The target was tRNA-specific adenosine deaminase, with the sequence: MSIQQSNSDQKNIDSFYMLRCLELAQKAFQQQEVPVGAIVVDHSNNSIIAEAYNLRETHNNATAHAELIAISNACQNLARWRLTGCTLYVTLEPCFMCAGAIILARLPRVVFATFDPKAGAVGSLTNLLSDSRLNHTCEVTTGIFAEESSLLLKSFFKLRRNK

The starting binder was a nanobody (VHH) of 121 residues: QVQLVESGGGLVQAGGSLRLSCAASGFTISNNNTYWYRQAPGKEREWVAAIFFIIGTTRYADSVKGRFTISRDNAKNTVYLQMNSLKPEDTAVYYCNVANFANPPYIPDYWGQGTQVTVSA

The predicted pose of the binder on its target:
């Protein structure tokens, strides 16, 4: 009758994986990186095939975002560039660069915890994942652990501002 | 060696209470996120409760919010789960989990062997 049971099961699954992303975000925090974590999950066997966190400062690399590293590693681990059948989980709304990577990788679904009003390209500044002019669109879910992700980010920037 | 040992499970009637304990050895829980998960027969393991170390908050799954409380005693290196107003749906093996932050990109999580909770109607 209702899709309610499927939605409840999906929320449990998404919460399970978003907790892993928050762990990765905490690792970034402890290494003086913007606390963003990301994973790619393969639904064929419900396994995490890539994990990453922000490494921009550590690697002196402007593009070393959690999402981009996770997507790149997932493609390498699956030996293909299309990430069909996969979901990207990330603690922060993807920026323009990472939204482009999601499109190029043909990711069918992205879950992010909290919005990025300054740089987000999946609902804040624009939504690249729903632009019909592109040859790929992506199902987007947000809000799971949003407050925790937001608090972690706020704690990080407060610490930097007060130093 | 790192170990997590859960205890406090058992059989309880619906509406009752149990307090689960998770004693850690070989590392200090105070600088780590700590979690409780559960797995009912034939179902996937689901998250139940968390303590987030850096932001200092607790969070609960919707199914247990208001009934369960996670806490820890840093002096005893122990995490607790107080479970009140138990329902038959809470029947599961309960696991505690602590993520190790020693090295990127991934360090294996530490899991206990679990403790059975059975709630009779």
């Amino acid at each position: 009758m209702s899709i309610q049971q499927s939605n409840s099961d999906q929320k449990n699954i998404d919460s399970f994986y978003m907790l892993r992303c928050l762990e990765l975000a905490q690792k970034a925090f402890q290494q003086q990186e913007v606390p963003v974590g990301a994973i790619v999950v393969d639904h064929s066997n419900n396994s995490i095939i890539a994990e990453a966190y922000n490494l921009r400062e550590t690697h002196n690399n402007a593009t070393a975002h959690a999402e981009l590293i996770a997507i790149s590693n997932a493609c390498q681990n699956l030996a293909r560039w299309r990430l069909t059948g996969c979901t990207l989980y990330v603690t922060l709304e993807p920026c323009f660069m990472c939204a482009g990577a999601i499109i190029l990788a043909r990711l069918p679904r992205v879950v992010f915890a909290t919005f990025d009003p300054k740089a987000g390209a999946v609902g804040s500044l624009t939504n690249l994942l729903s632009d019909s002019r592109l040859n790929h669109t992506c199902e987007v879910t947000t809000g799971i652990f949003a407050e925790e992700s937001s608090l972690l980010l706020k704690s990080f920037f407060k610490l930097r501002r007060n130093k | 060696q790192v170990q997590l040992v859960e205890s406090g499970g058992g059989l309880v009637q619906a509406g009752g209470s149990l307090r689960l304990s998770c004693a850690a050895s070989g590392f200090t829980i105070s600088n780590n996120n700590t979690y409780w998960y559960r797995q009912a027969p034939g179902k996937e393991r689901e998250w139940v409760a968390a303590i987030f170390f850096i932001i200092g908050t607790t969070r609960y799954a919707d199914s247990v919010k208001g009934r369960f409380t996670i806490s820890r005693d840093n002096a005893k290196n122990t995490v607790y789960l107080q479970m009140n107003s138990l329902k038959p749906e809470d029947t599961a093996v309960y696991y505690c989990n602590v993520a190790n932050f020693a090295n990127p990109p991934y360090i294996p999580d530490y899991w206990g062997q679990g403790t059975q909770v059975t709630v009779s109607a």

The site was largely helical, with hydrophobic target residues such as F16, L19, L22 and F145 lying beside the polar E23, Q26, K27 and E148. All three CDRs and part of the nanobody's framework met this surface. Below, mutated residues belong to the binder and their contact partners to the target, and numbering is sequential rather than by an antibody scheme. Every structure and every effect on binding described here was computed, not measured.

## Variant 1

F52V, F53Y and I54S in CDR2 were combined with F101Y in CDR3. F52 had rested on L19, L22, F145 and E148, while F53 grazed Q26 and Q30. I54 had contacted Q26, F29 and L152, and F101 lay against E23, Q26 and K27. Predicted affinity was far lower than for the start. The variant could not be placed reliably, perhaps because valine and serine supplied too little hydrophobic surface.

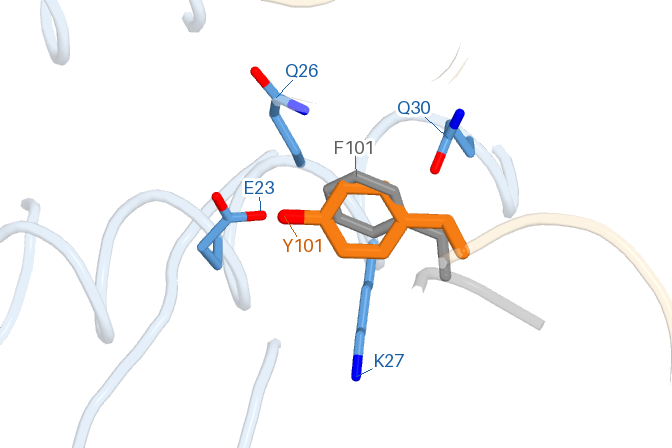
F101Y, laid onto the earlier pose, with the old side chain gray, the new one orange and target E23, Q26, K27 and Q30 blue. These views use one predicted model apiece and draw its polar contacts as dashes; the text follows the consensus of the predictions, so the two can differ.

## Variant 2

A99K and F101H changed neighbouring CDR3 residues that both touched E23. The pair was expected to hurt greatly. No dependable complex emerged; although lysine could complement E23 in charge, it may not have fitted where alanine had.

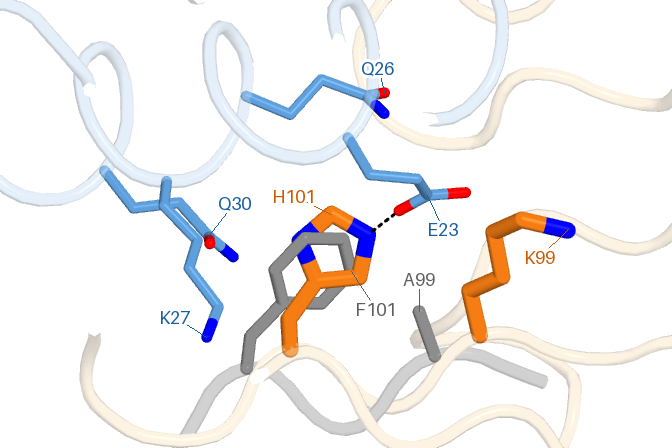
F101H and A99K beside target E23, Q26, K27 and Q30.

## Variant 3

N33D, F53L, R59K and F101D came together. N33, in CDR1, had hydrogen-bonded to E23 and Q26, and R59, in CDR2, had lain against F145 and formed a salt bridge with E148. The variant was predicted to bind far more weakly. Its position was uncertain, but new carboxylates near the acidic E23 could have been repelled.

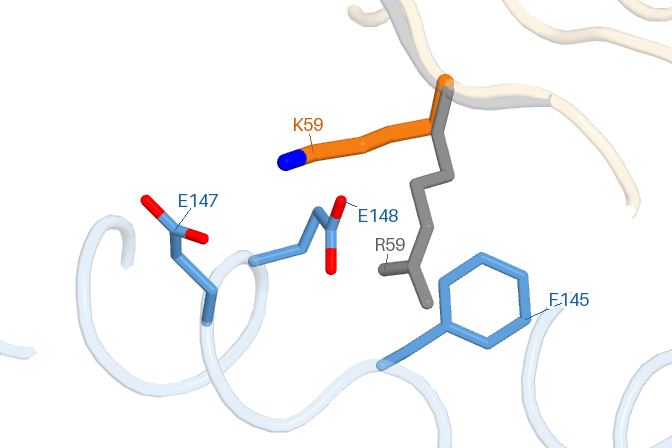
R59K, overlaid on the earlier pose, with target F145, E147 and E148.

## Variant 4

I54F enlarged the residue facing Q26, F29 and L152, while R59N shortened the partner of F145 and E148. Predicted affinity was lower. F54 kept the same neighbours, and N59 hydrogen-bonded to E148 but no longer reached F145. Losing that contact and the salt bridge may have mattered, although a poor fit of F54 could not be excluded.

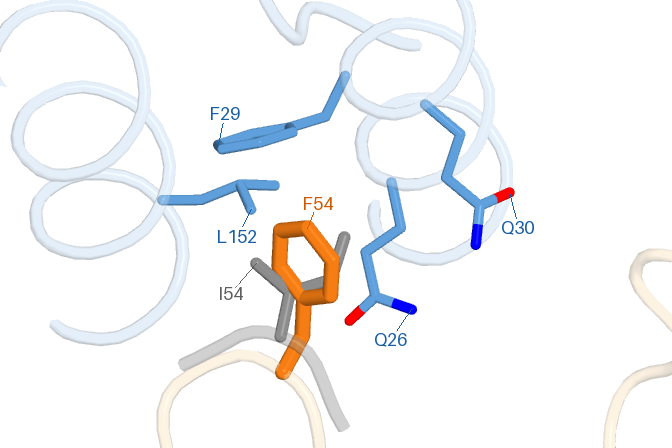
I54F among target Q26, F29, Q30 and L152.

## Variant 5

F52Y added a hydroxyl to the ring contacting L19, L22 and F145, and F101K replaced the ring beside K27. This was predicted to be very harmful. No clear binding mode was found; burial of the hydroxyl and repulsion between lysines were both plausible causes.

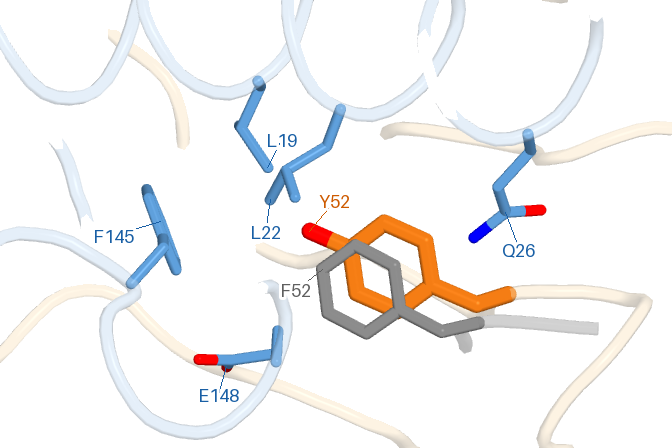
F52Y with target L19, L22, Q26, F145 and E148.

## Variant 6

N33H and F101S altered residues that both engaged E23 and Q26. The variant was predicted to bind far worse and had no reliable placement. Serine probably could not replace the broad contact of a phenyl ring, though histidine may also have contributed.

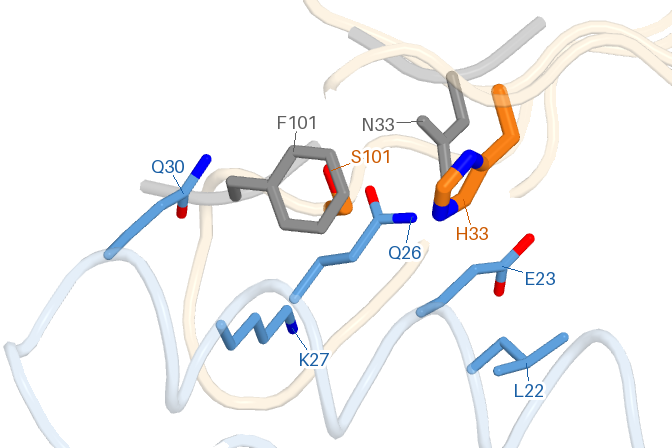
F101S and N33H near target E23, Q26, K27 and Q30.

## Variant 7

R59I removed the salt bridge to E148, and D109H, in CDR3, removed the one to R20. Predicted affinity was far higher, and this variant became the running best.

I59 still lay against F145 and E148, while H109 hydrogen-bonded to E23. Elsewhere, binder F52 reached Q26 and binder I107 reached E23, although N33 lost its hydrogen bonds and framework Y37 left F16. Exchanging an acid for a hydrogen-bond donor near E23 may have helped, but neither mutation was tested alone.

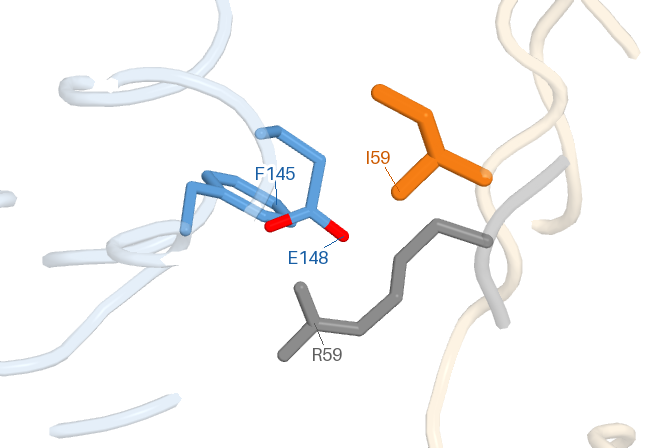
R59I against target F145 and E148.

## Variant 8

Y35R, F52L, I54N and F101G spanned all three CDRs. Y35, in CDR1, had touched L19 and hydrogen-bonded to E23, and the others had covered the helical face from L19 to Q30. Against the new running best, the variant was predicted to bind far more weakly. Its complex was poorly defined, probably because so much nonpolar contact was removed at once.

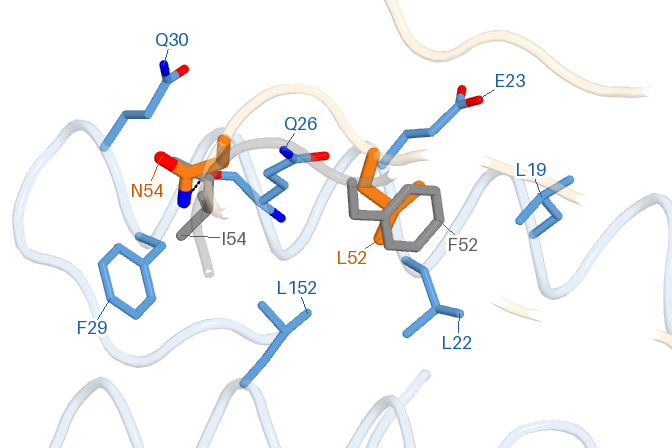
I54N and F52L with target L19, L22, Q26, F29 and L152.

## Variant 9

P104R and P105D replaced adjacent CDR3 prolines, the first resting on K27 and the second brushing target Y53. The variant was predicted to bind more tightly, and both mutations were carried forward. R104 made a backbone hydrogen bond to Q31, and binder N103 gained one to K27, whereas D105 had no lasting contact. Because the gains involved the backbone, release from proline's constraints may have mattered more than the new charges.

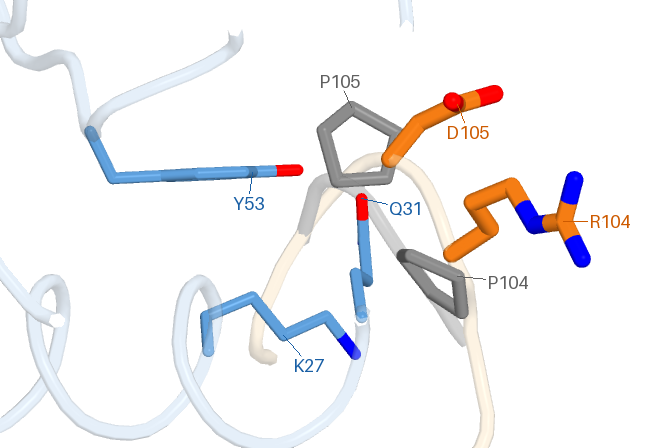
P104R and P105D near target K27, Q31 and Y53.

## Variant 10

T34L changed a CDR1 residue without a stable target contact, and F53W enlarged the ring skimming Q26 and Q30. Predicted affinity was about the same, so neither was kept. W53 lay against Q30 and made a backbone hydrogen bond to Q26, and binder I54 regained L152. These extra contacts did not explain the unchanged result.

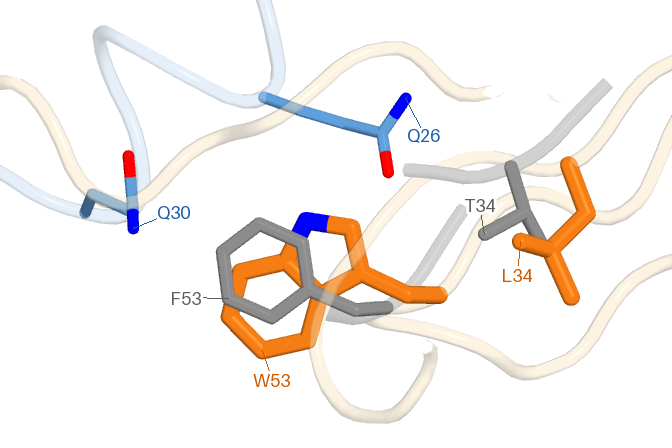
F53W and T34L with target Q26 and Q30.

## Variant 11

N33H and F52H replaced an asparagine now only grazing E23 and Q26 and a ring seated on L19, L22 and Q26. Together they were expected to hurt badly. The nanobody found no well-defined position, possibly because polar histidine was a poor partner for the target's leucines.

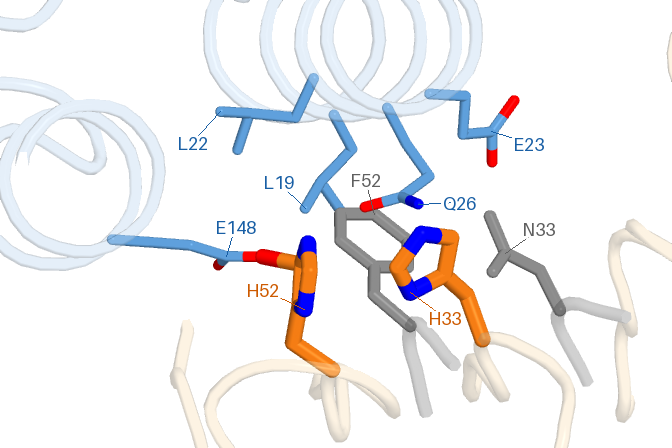
F52H and N33H beside target L19, L22, E23 and Q26.

## Variant 12

Y35R and F52R exchanged aromatic residues that both contacted L19. Predicted affinity was much lower. No trustworthy complex was obtained, but charged groups presumably suited this hydrophobic patch poorly, despite the glutamates nearby.

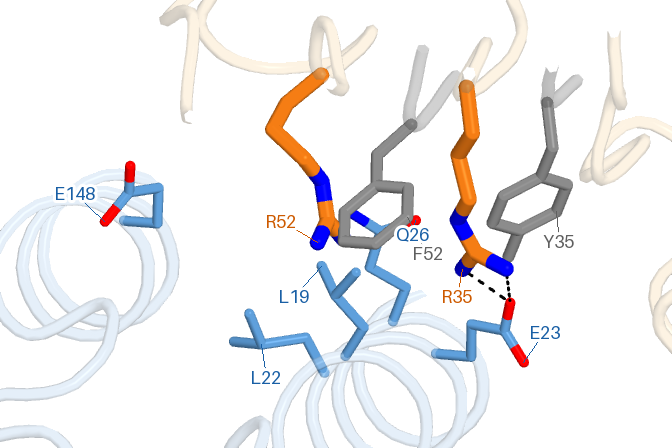
F52R and Y35R with target L19, L22, E23 and E148.

## Variant 13

F52S, I59L, F101M and N103G were combined. F52 had covered L19, L22 and Q26, I59 had touched F145 and E148, and both F101 and N103 had made backbone hydrogen bonds to K27. The variant was predicted to bind far worse. L59 contacted L19 and F145, and M101 and G103 kept their backbone bonds, but S52 lost steady contact with the target. Uncovering L22 was therefore one plausible cause.

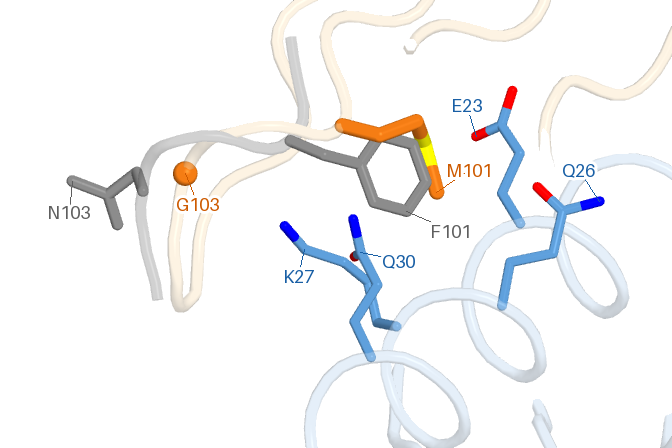
F101M and N103G beside target E23, Q26, K27 and Q30.

## Variant 14

N33F enlarged a residue in slight contact with E23 and Q26, while F101Q removed the ring spanning E23, Q26, K27 and Q30. The exchange was predicted to be very harmful. F33 settled against E23 and Q26 and Q101 hydrogen-bonded to Q30, but binder R104 lost its bond to Q31. The new contacts apparently could not replace the ring's packing at position 101.

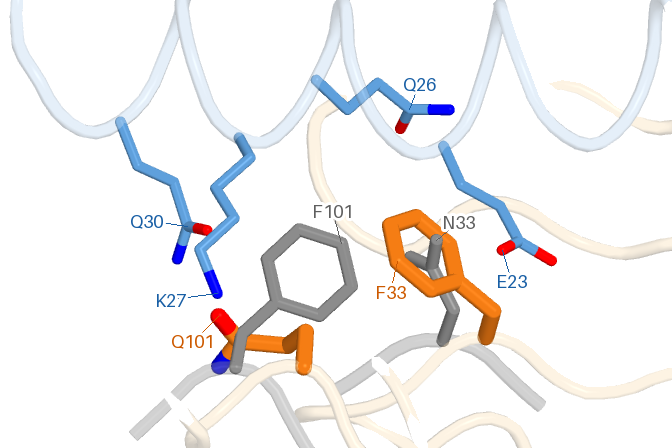
F101Q and N33F with target E23, Q26, K27 and Q30.

## Variant 15

N33R lengthened the same lightly engaged asparagine, and F52L shrank the side chain on L19, L22 and Q26. Predicted affinity was far lower. R33 hydrogen-bonded to Q26 and the backbone of L22, but L52 touched only E148. This suggested that position 52 needed reach and shape as well as hydrophobicity.

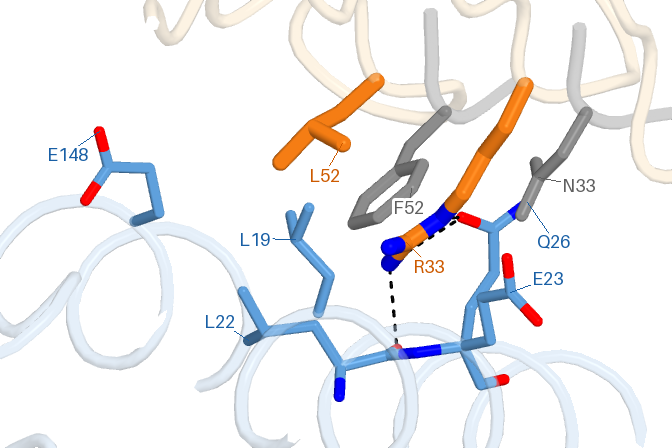
N33R and F52L among target L19, L22, E23, Q26 and E148.

## Variant 16

In CDR3, R104Y changed the residue whose backbone bonded to Q31, and I107D replaced the isoleucine against E23 and K27. The variant was predicted to bind much more weakly. Y104 rested on Q31, and D107 formed salt bridges with R20 and K27 but sat close to E23. Binder F101 and H109 both lost contact with E23, suggesting that repulsion had disturbed the loop.

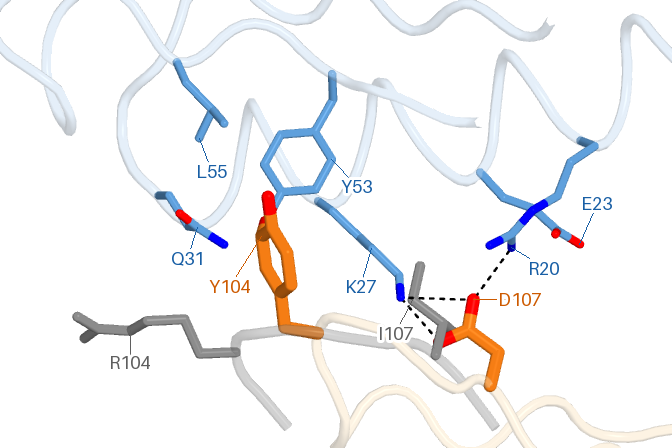
R104Y and I107D with target R20, E23, K27 and Q31.

## Variant 17

N32S, F53W, I59R and P108S came together. N32, in CDR1, and P108, in CDR3, had no persistent contacts, F53 grazed Q26 and Q30, and I59 lay against F145 and E148. The variant was predicted to bind better and became the running best.

R59 restored the salt bridge to E148 and W53 rested on Q30, while neither serine engaged the target. Binder N33 regained its bond to Q26 and Y37 returned to F16, though F52 and F101 gave up some contacts. No mutation could be credited alone, but the result hinted that variant 7 had owed more to D109H than to the loss of arginine.

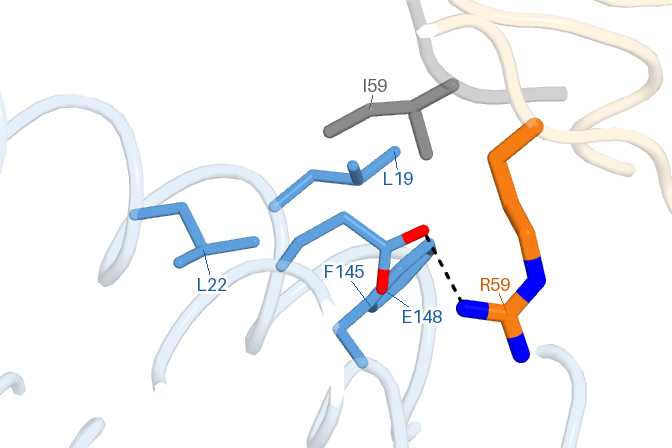
I59R with target L19, L22, F145 and E148.

## The resulting design

Variant 17 was the overall best, carrying N32S, F53W, P104R, P105D, P108S and D109H. Its interface was modelled with confidence, and its predicted affinity was far higher than that of the start.

Its sequence was: QVQLVESGGGLVQAGGSLRLSCAASGFTISNSNTYWYRQAPGKEREWVAAIFWIIGTTRYADSVKGRFTISRDNAKNTVYLQMNSLKPEDTAVYYCNVANFANRDYISHYWGQGTQVTVSA

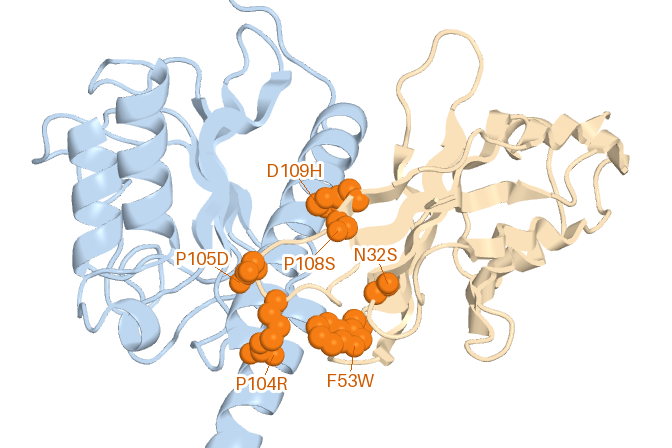
The whole final complex, with the target pale blue, the binder pale orange and side chains that differ from the start as orange spheres.

The predictions favored phenylalanine at binder position 52, over target L19 and L22, and at position 101, along E23, Q26 and K27. Every variant replacing either fared far worse, although each carried other mutations. Binder Y35, W47, I54 and I55 extended this aromatic and aliphatic surface. At position 59, the preferred designs had arginine or isoleucine, both reaching F145 and E148. In CDR3, they had hydrophobic I107, histidine at 109 bonding to E23, and no prolines at 104 and 105, where the loop's backbone engaged K27 and Q31.

The predictions argued against shrinking the central aromatic residues, making them polar or placing acids near target E23. New hydrogen bonds and salt bridges did not compensate when that central packing was lost.